# Side-chain changes in a minibinder against bacterial cytochrome c

The target, a bacterial cytochrome c: MKKIICILLMSLPMSSYANEEKSAGVTALSPELRSLLSQEMLALQSGMMSLIPAIISGKWEAVATTAGKIKNSYILKQKLTKAQAKELHSLLPADFIKQDQQFHYLAGMLEHAAKAAKPELISFYYSRMTESCVSCHSSYATHKFPAFSKAEKTPDHDH

The starting binder, 87 residues long: DPTGRLYKSYKKQFKELGLEKVFKDAEKTAKKLAKEFKKEGASSDEQFKRALKVVDKLKKKYAKEVKGHKYLLAAAFAMLVEYYQQQ

A model of the two together, with the target as the first chain:
């Protein structure tokens, strides 16, 4: 009887519940939607990597082309069925969607800066895009990128 | 809020360079421009073109003060327009 009480006290549900709820939006997606999201993230990584040599060598047309592709999504905007789009919008947090919209806005601005051949703005918008990746991953992908949990020192369970 | 952290960083950097007056004018100008964009529903292309014209005027106005820092002023102005559109 006394040993059962000690076990129950060790499993504080508030911390577990809060941590599970924060990650549930992305991990609650069906396996097919999670696969499409993963493919989009890999395509974005490739696009972002290709921008570095194009920017530093002044290939502004290549920068604009890649920025336009990122702005328009590689996979998700092109491939979702109506049912999958409904599932995605129902399960993703509003802040996730807001950060996604901001990232695509920044890609559009990078495209404009490249078409205007303004390297100072190209550098600025590229750096803003990388910061946007980190911001979103720090909120929603700490299971994949655990360094972001440690960078906050302690996960804050502001109950 | 990433833009709030960038705002503080640029403000501090301009202060360390002795460019507080330049930053203050850029901020006032960006705030006015952002308000105009919201009211007009300006497209991203129109916003970019108009913001570019304004930053070019600021570069000329402060040409001596920002000598060696022209990239910094352009980046700070772009950040300020974005910041005040989100307010």
């Amino acid at each position: 009887m006394k040993k059962i009480i000690c076990i129950l006290l060790m499993s504080l549900p508030m911390s577990s519940y809060a941590n599970e709820e924060k990650s549930a939006g992305v991990t609650a997606l069906s396996p097919e939607l999670r696969s499409l999201l993963s493919q989009e993230m890999l395509a974005l990584q490739s696009g972002m990597m290709s921008l570095i040599p194009a920017i530093i060598s002044g290939k502004w047309e290549a920068v604009a082309t890649t920025a336009g592709k990122i702005k328009n999504s590689y996979i998700l905007k092109q491939k979702l069925t109506k049912a999958q789009a409904k599932e995605l919008h129902s399960l993703l947090p509003a802040d996730f969607i807001k950060q996604d919209q901001q990232f695509h806005y920044l890609a559009g601005m990078l495209e404009h800066a490249a078409k205007a051949a303004k390297p100072e703005l190209i550098s600025f918008y590229y750096s803003r895009m990388t910061e946007s990746c980190v911001s979103c991953h720090s909120s929603y992908a700490t299971h994949k990128f655990p360094a972001f949990s440690k960078a906050e020192k302690t996960p804050d369970h502001d109950h | 809020d990433p833009t709030g952290r960038l705002y503080k960083s640029y403000k501090k950097q301009f202060k360390e360079l002795g460019l507080e007056k330049v930053f203050k004018d850029a901020e006032k100008t960006a705030k006015k421009l952002a308000k105009e964009f919201k009211k007009e529903g300006a497209s991203s292309d129109e916003q970019f073109k108009r913001a570019l014209k304004v930053v070019d005027k600021l570069k000329k106005k402060y040409a001596k003060e920002v000598k060696g820092h022209k990239y910094l002023l352009a980046a700070a102005f772009a950040m300020l327009v974005e910041y005040y559109q989100q307010q």

The site on the target is mostly helical. Y105, M109, A113, A116, L121, F124 and Y125 offer nonpolar surface, alongside polar Q102 and H112, acidic E120, basic R128 and the loop residue K118.

All structures here are models, and the effects on binding are estimates that no experiment has tested. Each step alters the working design, the best so far. Initially that is the starting binder, which has no reliably modeled position on the target.

## Step 1: Y10→D and F48→L

What happens when two binder aromatics, Y10 in helix 1 and F48 in helix 3, become aspartate and leucine? Neither has assignable contacts yet.

Predicted affinity decreases, and both changes are dropped. The variant's placement is also uncertain, so contacts cannot explain the result or divide the blame.

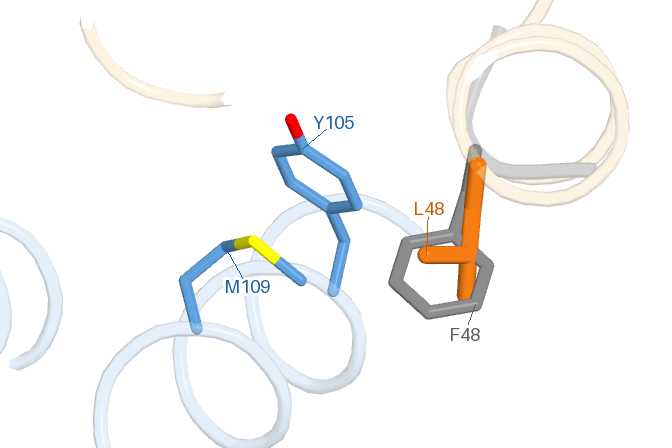
F48→L near target Y105 and M109, with the old binder superimposed on the new pose, the old side chain gray, the new one orange and target residues blue. In every panel, a dashed line is a polar contact in that particular model; the text follows the consensus of the predictions, so the two can differ.

## Step 2: Y10→V

How does the binder fare if Y10 alone, its partners unknown, becomes valine?

It comes out behind in the prediction, so Y10 stays. There is still no dependable pose to interpret, though a small β-branched residue may cost both packing surface and helix stability.

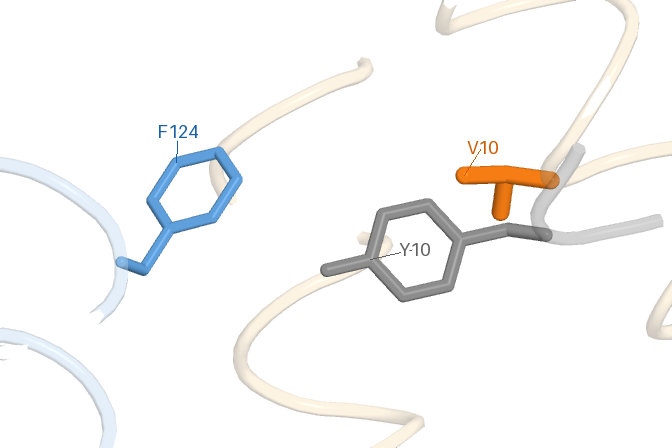
Y10→V beside target F124.

## Step 3: Y71→S

Binder Y71, in helix 4, likewise has no assignable contacts. What follows from trimming it to serine?

Predicted affinity increases, and S71 enters the working design. The binder now takes a well-defined position, with S71 against target E120. Perhaps the tyrosine ring is too bulky for this close approach, while a small polar group suits the acidic neighbor.

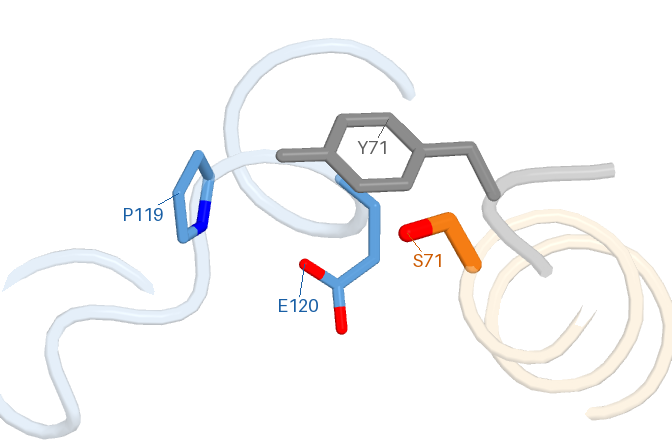
Y71→S beside target P119 and E120.

## Step 4: F48→I and K59→V

In helix 3, binder F48 now nestles among target M109, H112, A113, A116 and L121, while K59 only grazes target E120. What do isoleucine and valine do in their places?

Predicted affinity decreases sharply, and neither is kept. The model no longer places the binder reliably. Losing the well-surrounded ring is a plausible cause, but this step cannot separate the two changes.

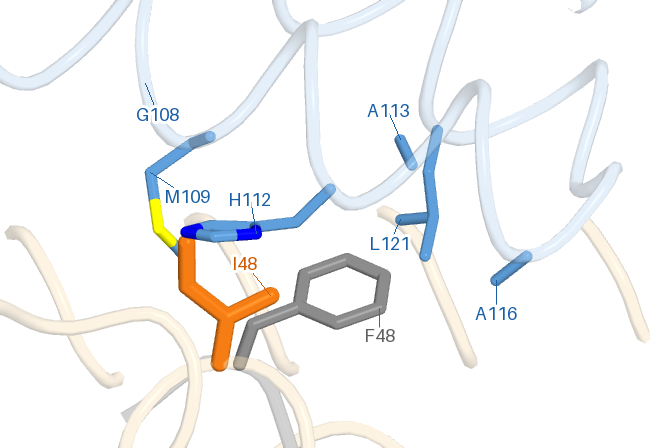
F48→I, superimposed on the earlier design's pose, among target M109, H112, A113, A116 and L121.

## Step 5: L6→F

Binder L6, in helix 1, rests against target R128. How does phenylalanine compare?

It comes out behind in the prediction, and L6 remains. The pose becomes uncertain, leaving no new contacts to read. Aromatic rings can stack on arginine, but this one may be too large or rigid for the space.

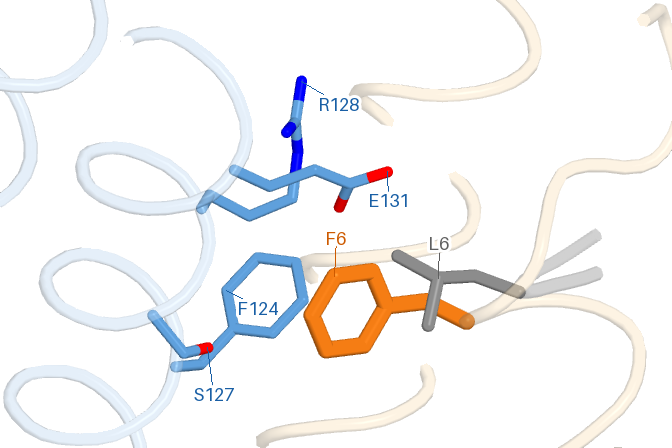
L6→F near target F124, S127, R128 and E131.

## Step 6: F48→L

What if the only change is leucine for binder F48, the ring lying against target M109, H112, A113, A116 and L121?

The variant falls far behind in the prediction, so F48 is retained. With this single change, the binder loses its defined placement. Hydrophobicity alone seems insufficient: the patch probably needs the reach and flat face of the ring.

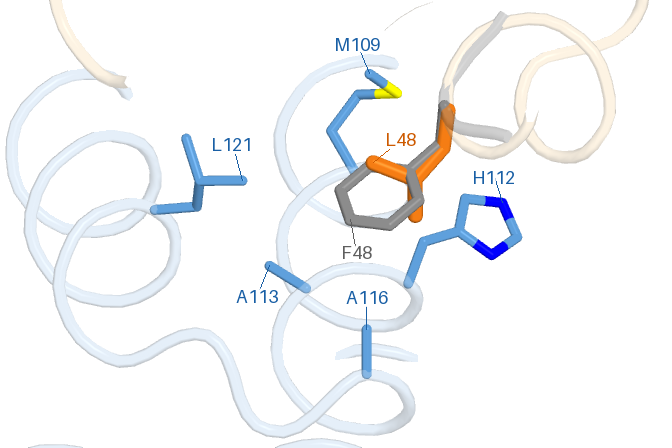
F48→L, superimposed on the earlier design's pose, among target M109, H112, A113, A116 and L121.

## Step 7: R5→Y

Binder R5, in helix 1, makes no consistent contact with the target. Does a tyrosine there matter?

Predicted affinity decreases, and R5 stays. The variant has no trustworthy pose, and contacts offer no explanation. An indirect effect on helix 1 is possible.

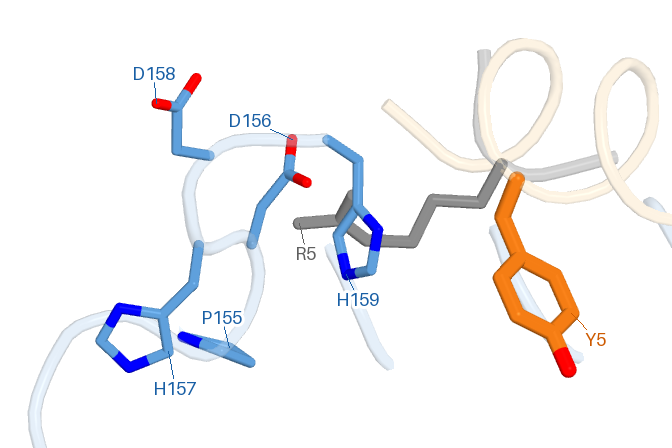
R5→Y with target residues P155 through H159.

## Step 8: A78→S

In helix 4, binder A78 touches target F124. What does adding a hydroxyl, to make serine, do?

The change comes out behind in the prediction and is discarded. S78 still meets F124, but a polar group is probably ill suited to these nonpolar surroundings. Elsewhere, binder Q85 loses its hydrogen bond to target Y105.

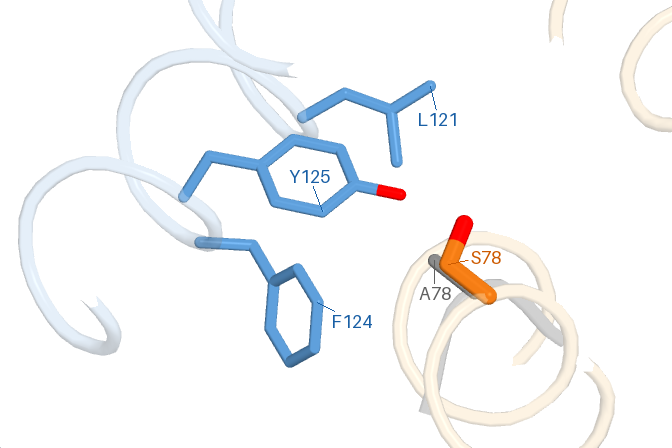
A78→S near target L121, F124 and Y125.

## Step 9: D1→N

D1 sits in the binder's N-terminal loop, without a lasting target contact. What comes of neutralizing it to asparagine?

Predicted affinity is essentially unchanged, and the working design keeps D1. N1 finds no regular partner either. The hydrogen bond from binder Q85 to target Y105 disappears here too, suggesting that its loss alone does not explain step 8.

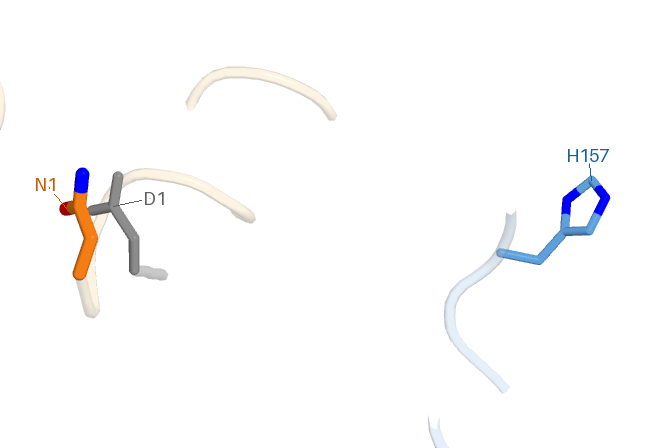
D1→N with target H157.

## Step 10: D45→E

Binder D45, in helix 3, lies against target H112 and makes a backbone hydrogen bond to it. Does lengthening the side chain to glutamate make a difference?

Predicted affinity increases, and E45 is carried forward. The contacts are the same, so they do not account for the gain. Glutamate favors helices more than aspartate does and may steady this part of helix 3.

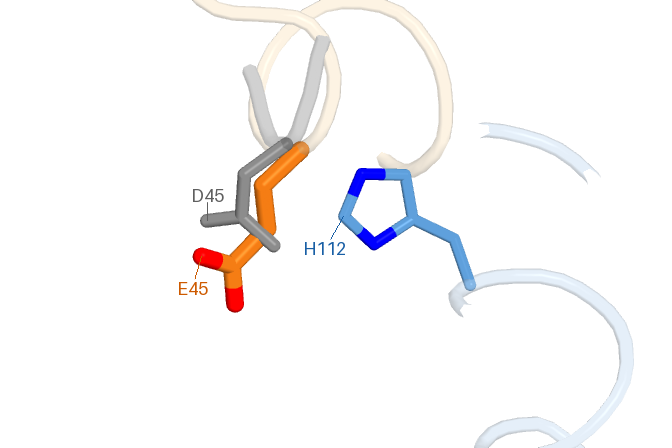
D45→E beside target H112.

## Step 11: L52→P

Farther along helix 3, binder L52 leans on target K118. How does proline fare there?

Predicted affinity decreases steeply, and L52 stays. No reliable pose remains. Proline lacks the amide hydrogen needed for helical hydrogen bonding, so it probably distorts the helix that also presents F48.

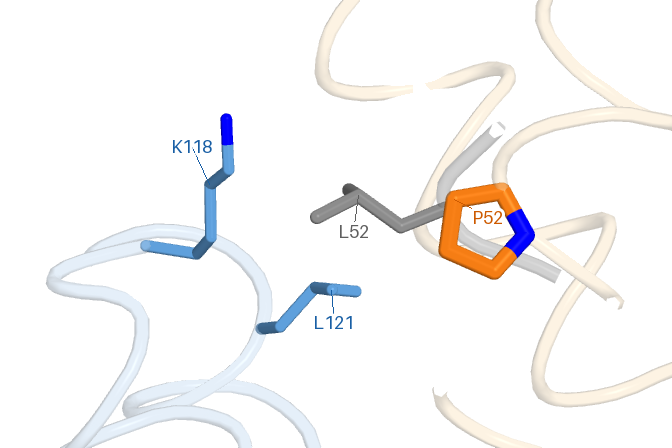
L52→P near target K118 and L121.

## Step 12: A78→F

What happens when binder A78, whose methyl group meets target F124, grows into phenylalanine?

The variant comes out ahead in the prediction and becomes the working design. F78 contacts target M109, L121 and Y125 instead of F124. Binder E82 also settles against target Y105, while binder Q47 loses its hydrogen bond to that tyrosine. The ring likely fills hydrophobic space that alanine leaves open, a reading consistent with the result for serine.

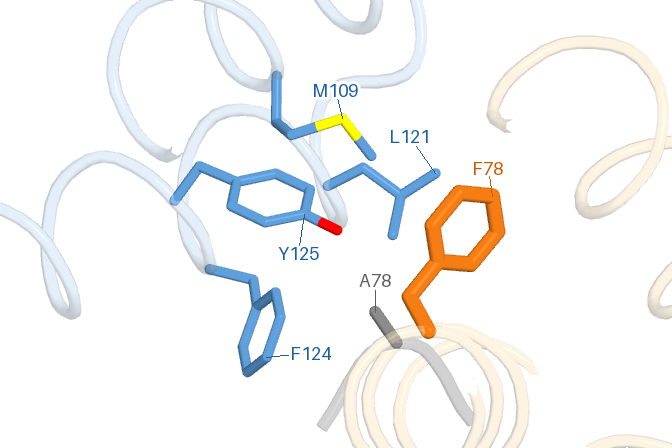
A78→F among target M109, L121, F124 and Y125.

## Step 13: E45→H and L52→D

Binder E45 holds target H112 through packing and a backbone hydrogen bond, and L52 touches target K118. What is the combined effect of histidine and aspartate?

The pair comes out about level in the prediction and is not adopted. H45 preserves both interactions with H112, and D52 forms a salt bridge with K118. That charge pair may compensate for the lost leucine packing, although opposing effects of the two changes cannot be excluded.

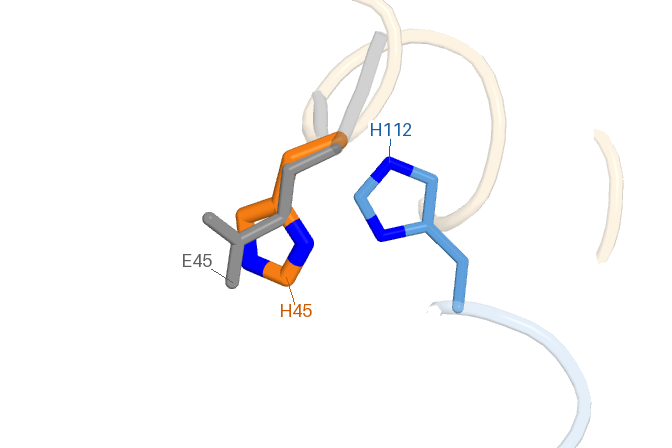
E45→H beside target H112.

## Step 14: E45→R

Does reversing the charge of binder E45, next to target H112, shift the prediction?

Predicted affinity holds about steady, so E45 remains. R45 keeps the packing and the backbone hydrogen bond. Charge seems to matter little here. Arginine and glutamate are both longer and more helix-friendly than aspartate, which may be the relevant difference.

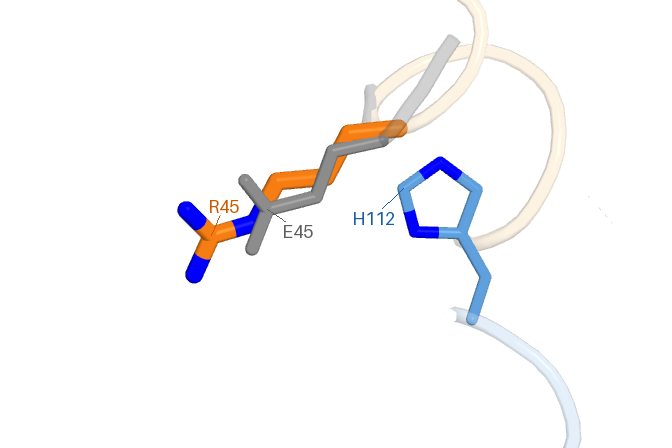
E45→R beside target H112.

## Step 15: A75→K and M79→L

In helix 4, binder A75 sits against target F124, which M79 only brushes. What do lysine and leucine bring?

Predicted affinity increases, and both changes are kept. K75 maintains the contact with F124, L79 lightly touches target F124 and R128, and binder F78 loses its contact with target Y125. Lysine's hydrocarbon stem may cover F124 better, or leucine may firm up the helix, but neither change is tested alone.

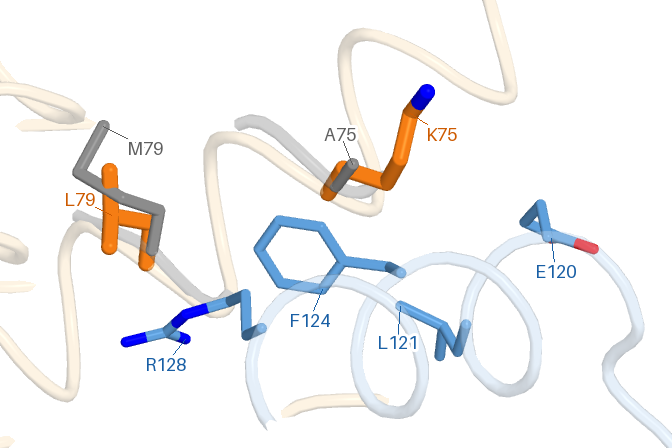
A75→K and M79→L near target E120, L121, F124 and R128.

## The resulting design

The best design of the series carries Y71→S, D45→E, A78→F, A75→K and M79→L. It comes out far ahead of the start in the prediction, with a confidently modeled interface.

Its sequence: DPTGRLYKSYKKQFKELGLEKVFKDAEKTAKKLAKEFKKEGASSEEQFKRALKVVDKLKKKYAKEVKGHKSLLAKAFFLLVEYYQQQ

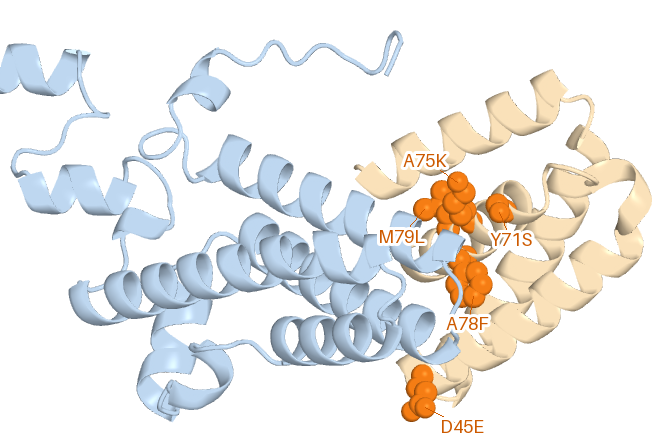
The whole complex, with the target pale blue, the binder pale orange and side chains that differ from the start as orange spheres.

## What this target wants from a binder

The predictions favor phenylalanine at binder positions 48 and 78. Both rings cover target M109 and L121, and F48 also reaches H112 and A113. Binder L6, Y10 and K75 bring nonpolar surface to target F124, with K75 favored in combination with L79. Beside target E120, small S71 is preferred to tyrosine.

Polar contacts complete the modeled interface. Binder S44 and E45 hydrogen-bond to target H112, and position 45 accepts a long, helix-friendly residue of either charge. Binder E82 and Q86 hydrogen-bond to target Q102, and E82 also touches Y105 and forms a salt bridge with R128, though no step tests S44, E82 or Q86. Position 52 can meet target K118 with leucine or, at least alongside H45, with aspartate.

The predictions disfavor leucine at 48 and proline at 52 most strongly, along with the pairing of I48 and V59. They also argue against serine at 78, valine at 10, phenylalanine at 6 and tyrosine at 5, so added aromatic rings appear useful only where the target has a suitable place for them.